# Side-chain substitutions in a nanobody against TsaE

The target was the tRNA threonylcarbamoyladenosine biosynthesis protein TsaE from Flavobacteriales: MFFKYHLEEIKAAANYLDKNIQTSIVCFNGPMGSGKTTLISALCSKWNVKDLVSSPTFSIVNQYEILNKGSLFHFDFYRLNSIEEALDIGVEEYLDSGSICLIEWGERIKRLLPENINIVELILEENDFRTLKISHK

The starting binder was a nanobody of 116 residues: QLQLVESGGGLVQAGGSMRLSCAASGTISRYSMGWHRQAPGKQRELVAKILLWIITYDDSVKGRFTISRDNTKNTVYLQMNSLKVEDTAVYYCAAIRNSDGIETYWGQGTQVTVSS

Modelled complex:
């Protein structure tokens, strides 16, 4: 599944994601500067997450509570030093919790990822376009 | 194998209401459950889905349609209000999960016809 969008069309990209993701755990892959965090923020806004969603690069994980509904966790493993560090913060408990998990740089913890996940790839295009590709692991 | 059986379709006047049901043969709590529709000559399109607490509607039905589910009865519902002629289609229940691959189950569909 492919969707091409301009940076100014971030809401359309988030709408496409919302319609097409099928799993509570979603990995966002793409190079630095591809717009992963921006897309995650737009998706969270569409889901009525009131807090400003930003990259948890140093904390590895941010938690957001959705009133009377549940939790959403946003991970960024860019600065992860080892898989043991991920285990120490309890990543497996988050992944098994039944909550929404949005993951940047999930390849850094590939061994810990379950089989029931969507992969969102962001491909940089010319003239500030992106192509997003949704697949299953 | 999960079997899905839709019911509740039929003929309705524009502006009316209708409720569709989808009974599953097994536990649905681990599935993304949804309703899709296909009008003649058109591609099948998402109408509504439930994934955990996230409910998604197509823009054309938002505010008029409500999806819900009862996991204890293994049943998904679509309440359709303020129906328009454009809502005429075959409505399909879908259950999707990823286990050892993508498992997608479809019902046989139920016709909804909205007359002016």
């Amino acid at each position: 599944m492919f969707f091409k969008y301009h940076l100014e069309e971030i809401k359309a990209a988030a709408n496409y994601l919302d319609k097409n993701i099928q799993t509570s755990i979603v990995c966002f892959n793409g190079p630095m500067g591809s717009g992963k965090t921006t897309l995650i923020s737009a998706l969270c806004s569409k889901w009525n997450v009131k807090d400003l969603v930003s990259s948890p690069t140093f904390s590895i994980v941010n938690q957001y509570e959705i009133l009377n509904k549940g939790s959403l966790f946003h991970f960024d493993f860019y600065r992860l030093n080892s898989i043991e560090e991920a285990l120490d913060i309890g990543v497996e408990e988050y992944l098994d919790s039944g909550s929404i998990c949005l993951i940047e740089w999930g390849e850094r913890i590939k061994r810990l990822l379950p089989e029931n996940i969507n992969i969102v790839e962001l491909i940089l295009e010319e003239n500030d376009f992106r192509t997003l590709k949704i697949s299953h692991k | 194998q999960l079997q899905l059986v839709e019911s509740g379709g039929g003929l309705v006047q524009a502006g009316g209401s209708m409720r569709l049901s989808c009974a599953a043969s097994g536990t649905i709590s681990r599935y993304s459950m949804g309703w899709h529709r296909q009008a003649p000559g058109k591609q099948r399109e998402l109408v509504a889905k439930i994934l955990l607490w996230i409910i998604t509607y197509d823009d054309s039905v938002k505010g008029r349609f409500t999806i819900s589910r009862d996991n204890t009865k293994n049943t998904v519902y679509l309440q359709m209000n303020s129906l328009k002629v454009e809502d005429t289609a075959v409505y399909y229940c879908a259950a999707i999960r990823n286990s050892d691959g993508i498992e997608t189950y479809w019902g046989q569909g139920t016709q909804v016809t909205v007359s002016s």

Numbering runs sequentially along each chain and follows no antibody scheme. All structures and outcomes came from computational prediction, and none was measured.

The site included target residues Asp18 to Ser24, where a helix runs into a loop, a hydrophobic patch of Trp47, Ile66 and Ile100, and a polar region around Asn116 and His136. The nanobody's second complementarity-determining region (CDR2) covered the helix end and the patch, while CDR3 reached the polar region.

## Trial 1: Lys49 to Met

Changing binder Lys49 to Met was expected to hurt greatly. This CDR2 lysine had donated hydrogen bonds to the backbone of target Asp18, Lys19 and Ile21, and the variant could not be placed with confidence. Methionine has similar reach but no ammonium group to satisfy the carbonyls exposed at a helix end.

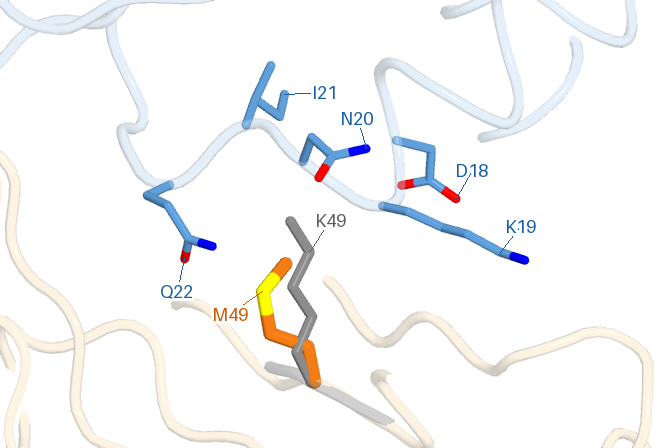
Lys49 to Met laid onto the earlier pose, with the old side chain gray, the new one orange and target Asp18 to Gln22 blue. Dashes in these pictures mark polar contacts in a single prediction; the text counts only contacts that most of the models share.

## Trial 2: Asn98 to Thr

With Asn98 changed to Thr in CDR3, the binder came out ahead in the prediction and became the best design so far. Asparagine had hydrogen-bonded to the backbone of target Glu115 and Lys137 and engaged Asn116 and His136, whereas threonine only grazed Gln22 and Asn116. Binder Ser32 also lost its bond to target Gln22, so the contacts did not explain the gain.

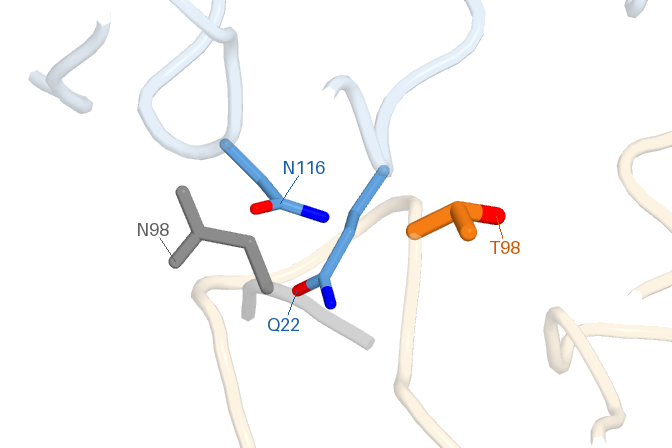
Asn98 to Thr near target Gln22 and Asn116, with the old binder laid onto the new pose.

## Trial 3: Lys49 to Ile

Substituting Ile for binder Lys49 put the variant far behind in the prediction. No reliable binding arrangement emerged. A short, branched hydrocarbon cannot reproduce lysine's hydrogen bonds to the target backbone, which probably accounted for the loss.

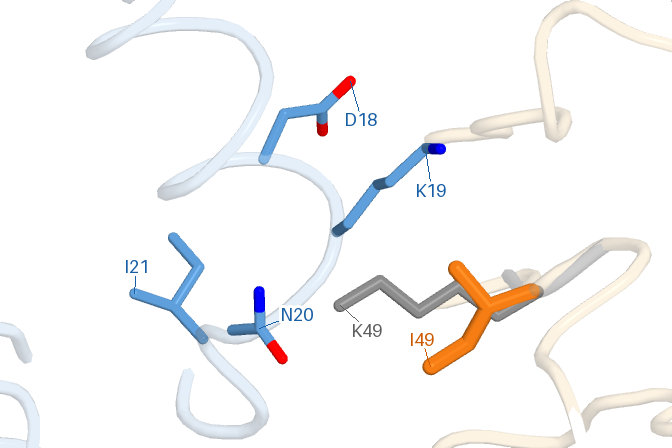
Lys49 to Ile laid onto the earlier pose, beside target Asp18 to Ile21.

## Trial 4: Asp100 to Gly

The CDR3 substitution Asp100 to Gly was expected to help greatly, and it was carried forward. Aspartate had only brushed target Asn116, and glycine likewise skimmed Glu115 and Asn116. Nearby, however, binder Thr98 gained a backbone-to-backbone hydrogen bond with target Ser24, and the backbones of binder Ser99 and Gly101 bonded to target Asn116. Glycine's flexibility may have let the loop settle, and removing a negative charge near Glu115 may have contributed.

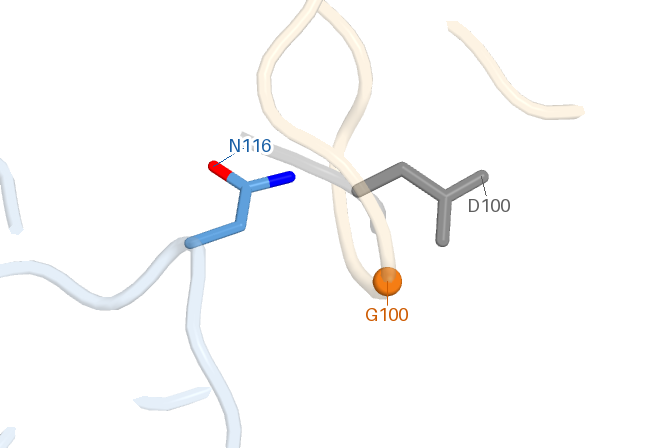
Asp100 to Gly beside target Asn116.

## Trial 5: Trp53 to Thr and Ile102 to His

Together, binder Trp53 to Thr and Ile102 to His came out behind in the prediction. Tryptophan had rested against target Trp47, Ile66 and Lys69, while threonine kept only Lys69, adding a bond to its backbone. His102 retained isoleucine's contact with target Asn116 but not His136, and binder Ser99 lost its bond to Asn116. Reduced hydrophobic coverage was a plausible cause, although neither substitution was tested alone.

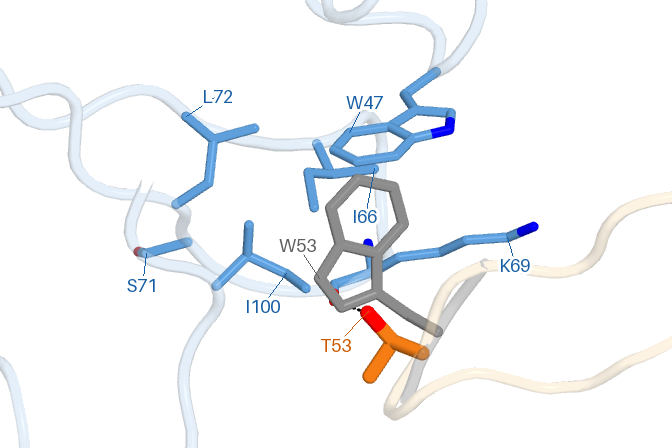
Trp53 to Thr among target Trp47, Ile66, Lys69 and Ile100.

## Trial 6: Thr56 to Asn

Replacing Thr56 with Asn in CDR2 was expected to hurt severely. Threonine had hydrogen-bonded to target Asp18 and fitted against Asp18 and Lys19, but asparagine hardly reached either. Binder Lys49 also lost its bond to the Asp18 backbone. The position appeared to need threonine's compact shape and hydroxyl, which an amide did not replace.

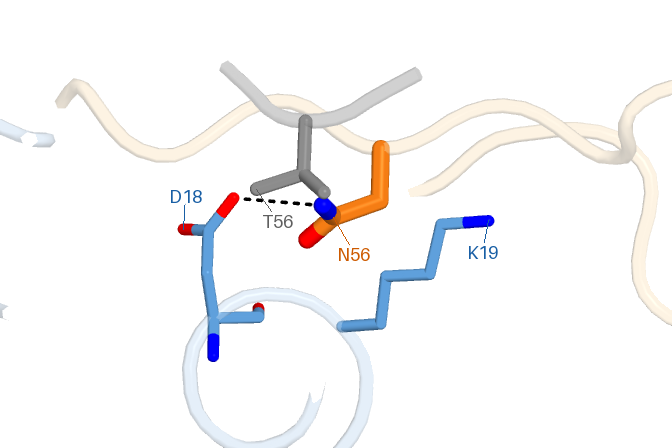
Thr56 to Asn beside target Asp18 and Lys19.

## Trial 7: Thr56 to Glu

The binder with Thr56 changed to Glu came out far behind in the prediction. Its placement on the target was uncertain. Glutamate would bring a longer, negatively charged side chain to where the hydroxyl had bonded target Asp18, probably causing both crowding and repulsion.

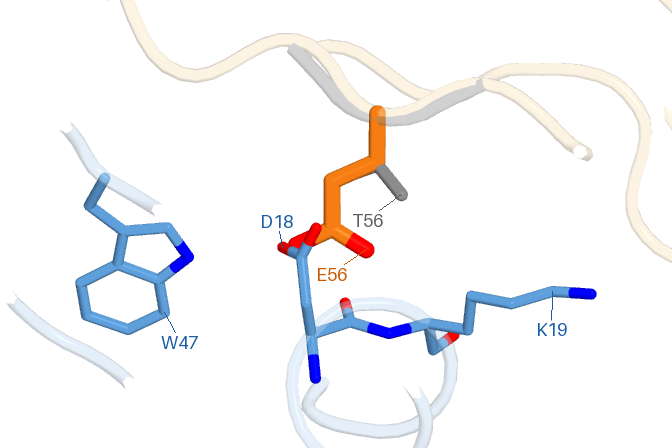
Thr56 to Glu laid onto the earlier pose, near target Asp18, Lys19 and Trp47.

## Trial 8: Arg97 to His

In CDR3, Arg97 to His was expected to hurt. Arginine had bonded to target Asn116 through its backbone, whereas histidine made only glancing contact with Gln22 and Thr23. Binder Ser99 and Gly101 lost their bonds to Asn116 too, suggesting that the arginine supported the shape of the whole loop.

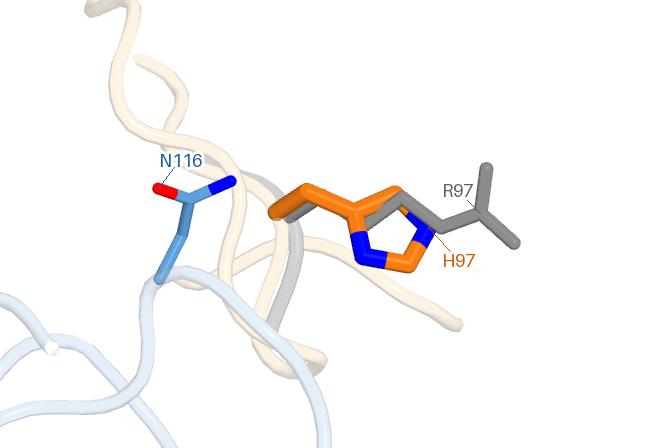
Arg97 to His with target Asn116.

## Trial 9: Ile54 to Phe

Exchanging Ile54 for Phe in CDR2 left the design far behind in the prediction. Phenylalanine kept isoleucine's contacts with target Trp47 and Ile100 and added Ile66, but binder Trp53 lost contact with Trp47. The larger ring may have displaced its neighbor, although the contacts did not readily explain so large a loss.

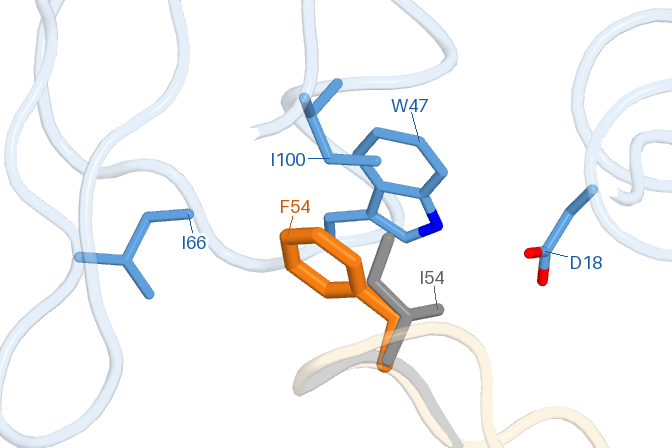
Ile54 to Phe among target Asp18, Trp47, Ile66 and Ile100.

## Trial 10: Thr98 to Tyr

Binder Thr98 to Tyr came out behind in the prediction. Tyrosine lay against target Gln22, Thr23 and His136, but the position's backbone hydrogen bonds moved from Ser24 to Asn116. Binder Lys49 and Leu51 also lost packing against target Lys19 and Ile21, respectively. Accommodating the ring apparently shifted the binder at a cost to existing contacts.

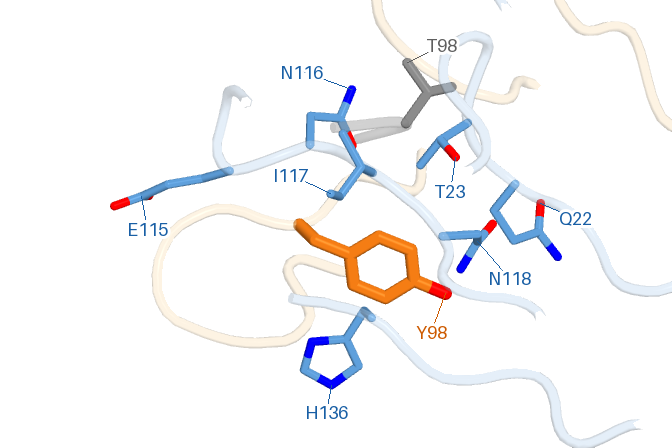
Thr98 to Tyr near target Gln22, Thr23, Asn116 and His136, with the old binder laid onto the new pose.

## Trial 11: Leu51 to Tyr

Changing Leu51 to Tyr in CDR2 was expected to hurt greatly. Leucine had nestled against target Ile21 and Gln22, and the variant yielded no dependable model of the complex. A long, rigid aromatic side chain was probably too bulky so close to the target loop.

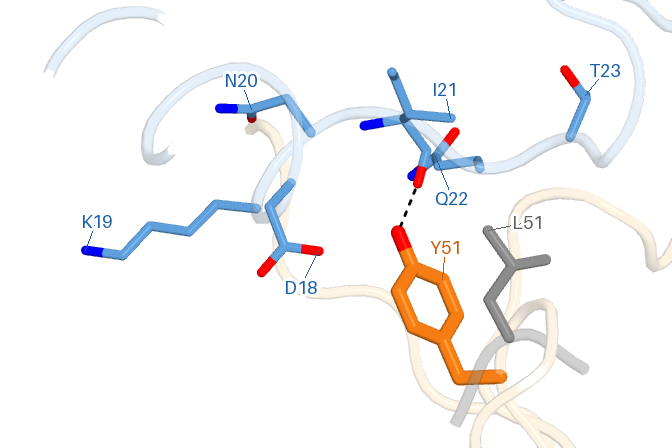
Leu51 to Tyr beside target Asp18 to Thr23.

## Trial 12: Ile54 to Arg

With Arg in place of Ile54, the binder fell far behind in the prediction. It could not be positioned reliably. Isoleucine had covered target Trp47 and Ile100, and burying a long, charged side chain against that nonpolar surface would likely be costly.

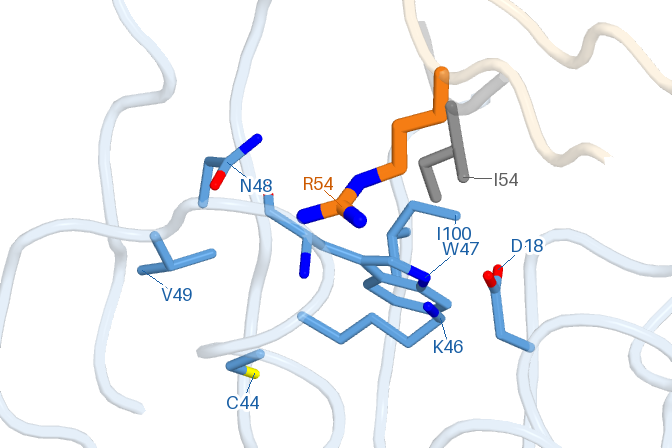
Ile54 to Arg laid onto the earlier pose, near target Asp18, Lys46, Trp47 and Ile100.

## Trial 13: Thr98 to Tyr and Gly101 to Pro

Combining binder Thr98 to Tyr with Gly101 to Pro was expected to help, and this variant became the best design so far. Tyrosine now leaned on target Thr23 while preserving the backbone bonds to Ser24, and proline retained glycine's backbone bond to target Asn116. Since tyrosine alone had fallen behind, proline made the difference in this pairing, perhaps by holding the loop in a shape that accommodated the ring. Proline was not tested without the tyrosine.

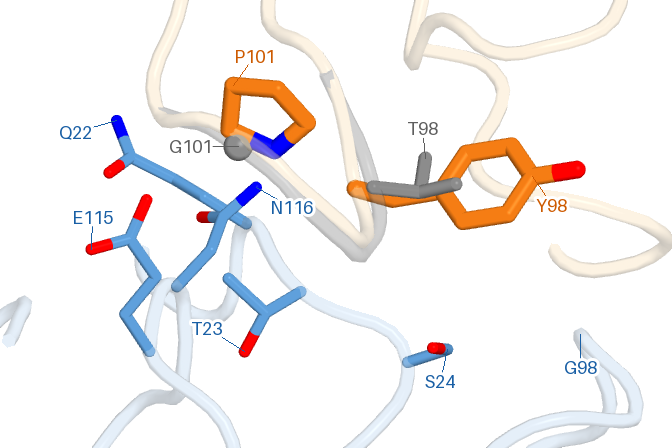
Thr98 to Tyr and Gly101 to Pro near target Thr23, Ser24, Glu115 and Asn116.

## Trial 14: Tyr98 to Phe

Binder Tyr98 to Phe came out about level in the prediction, and tyrosine was retained. Phenylalanine made the same contacts with target Thr23 and Ser24, although binder Leu51 drew away from target Ile21. The tyrosine hydroxyl therefore seemed dispensable.

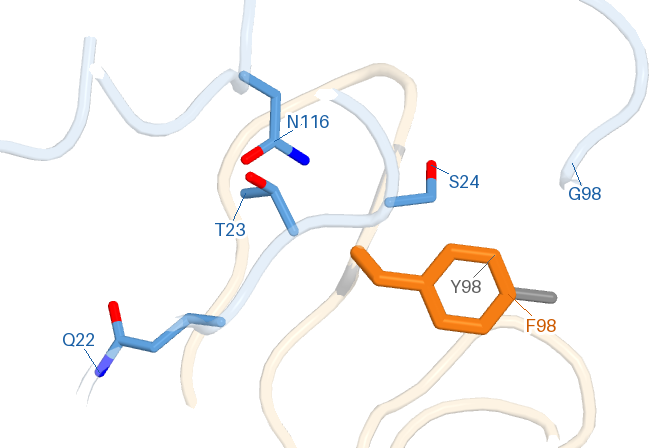
Tyr98 to Phe near target Gln22, Thr23, Ser24 and Asn116.

## Trial 15: Pro101 to Lys

Replacing binder Pro101 with Lys was expected to hurt badly. The backbone bond to target Asn116 disappeared, and lysine found no lasting partner. Binder Arg97 also lost its bond to Asn116, and packing loosened at binder Lys49 and Leu51. These wider losses were consistent with proline organizing the loop.

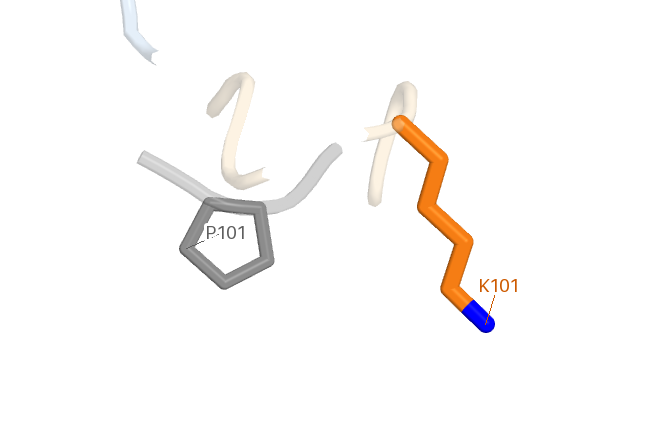
Pro101 to Lys, with the old binder laid onto the new pose and no target residue close enough to draw.

## Trial 16: Leu51 to Val and Trp53 to Leu

The CDR2 pair Leu51 to Val and Trp53 to Leu finished behind in the prediction. Valine kept target Gln22 but lost Ile21 and Thr23. Leu53 kept target Ile66 and Lys69, adding Gly70 and a hydrogen bond to Lys69, but gave up Trp47, Leu72 and Ile100. The smaller side chains probably filled the site less well, though their effects could not be separated.

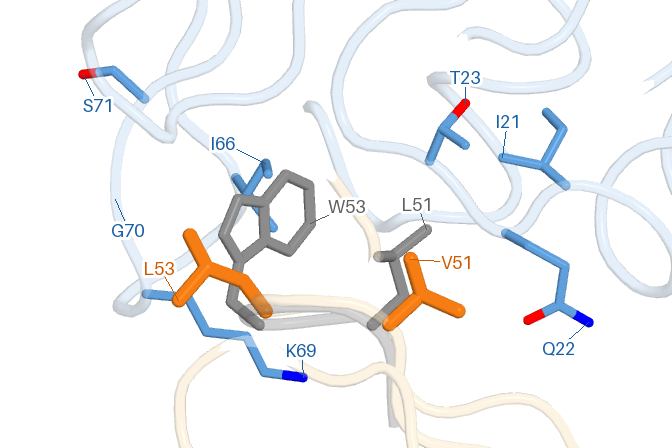
Leu51 to Val and Trp53 to Leu near target Ile21, Gln22, Thr23, Ile66 and Lys69.

## Trial 17: Lys49 to Gln

Substituting Gln for binder Lys49 was expected to hurt. Glutamine kept the hydrogen bond to the backbone of target Ile21 but lost the bond to Asp18 and the packing against Lys19. A neutral donor seemed to replace lysine in part, which fitted the larger losses with nonpolar methionine and isoleucine in earlier designs.

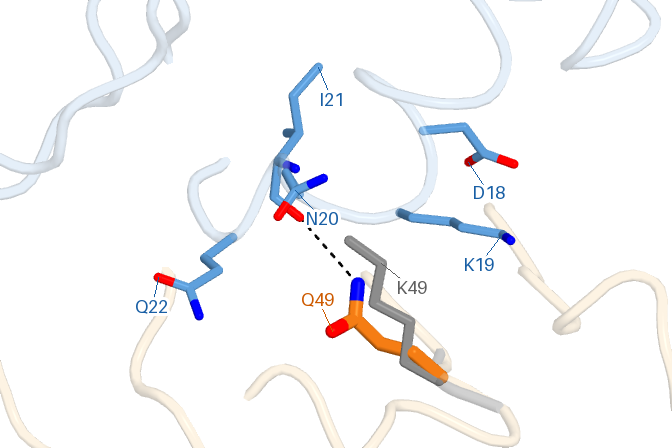
Lys49 to Gln beside target Asp18 to Gln22.

## The final design and the target's preferences

The best design overall came from trial 13: QLQLVESGGGLVQAGGSMRLSCAASGTISRYSMGWHRQAPGKQRELVAKILLWIITYDDSVKGRFTISRDNTKNTVYLQMNSLKVEDTAVYYCAAIRYSGPIETYWGQGTQVTVSS

It carried Asn98 to Tyr (by way of Thr), Asp100 to Gly and Gly101 to Pro, all in CDR3. It came out far ahead of the start in the prediction, with a confidently modelled interface.

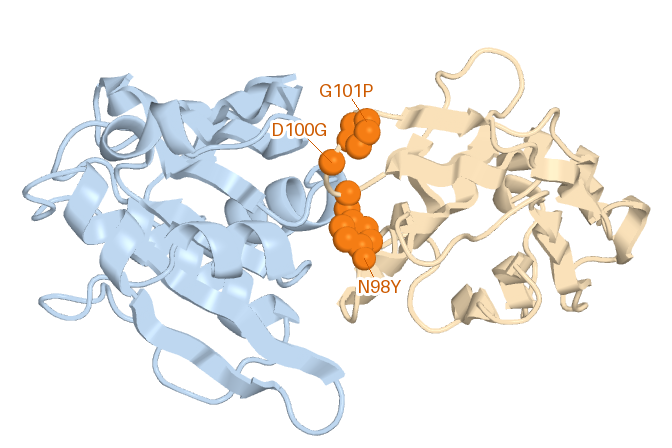
The final complex, with the target pale blue, the binder pale orange and the side chains that differ from the start as orange spheres.

At the target's helix end, the predictions favored binder Lys49 as a donor to backbone carbonyls and Thr56 as a compact partner for target Asp18. Beside them, they favored closely fitted hydrophobic residues: binder Leu51 against target Ile21 to Thr23, and binder Ile54 against target Trp47 and Ile100. Binder Trp53 appeared to suit the same patch, though it was changed only in paired substitutions.

In CDR3, the predictions favored a loop that presented its backbone to target Ser24 and Asn116, with Arg97, Gly100, Pro101 and, alongside that proline, either Tyr or Phe at position 98. The binder residues they disfavored were nonpolar or amide side chains at 49, Asn or Glu at 56, aromatic bulk at 51 or 54, Arg at 54, His at 97 and Lys at 101.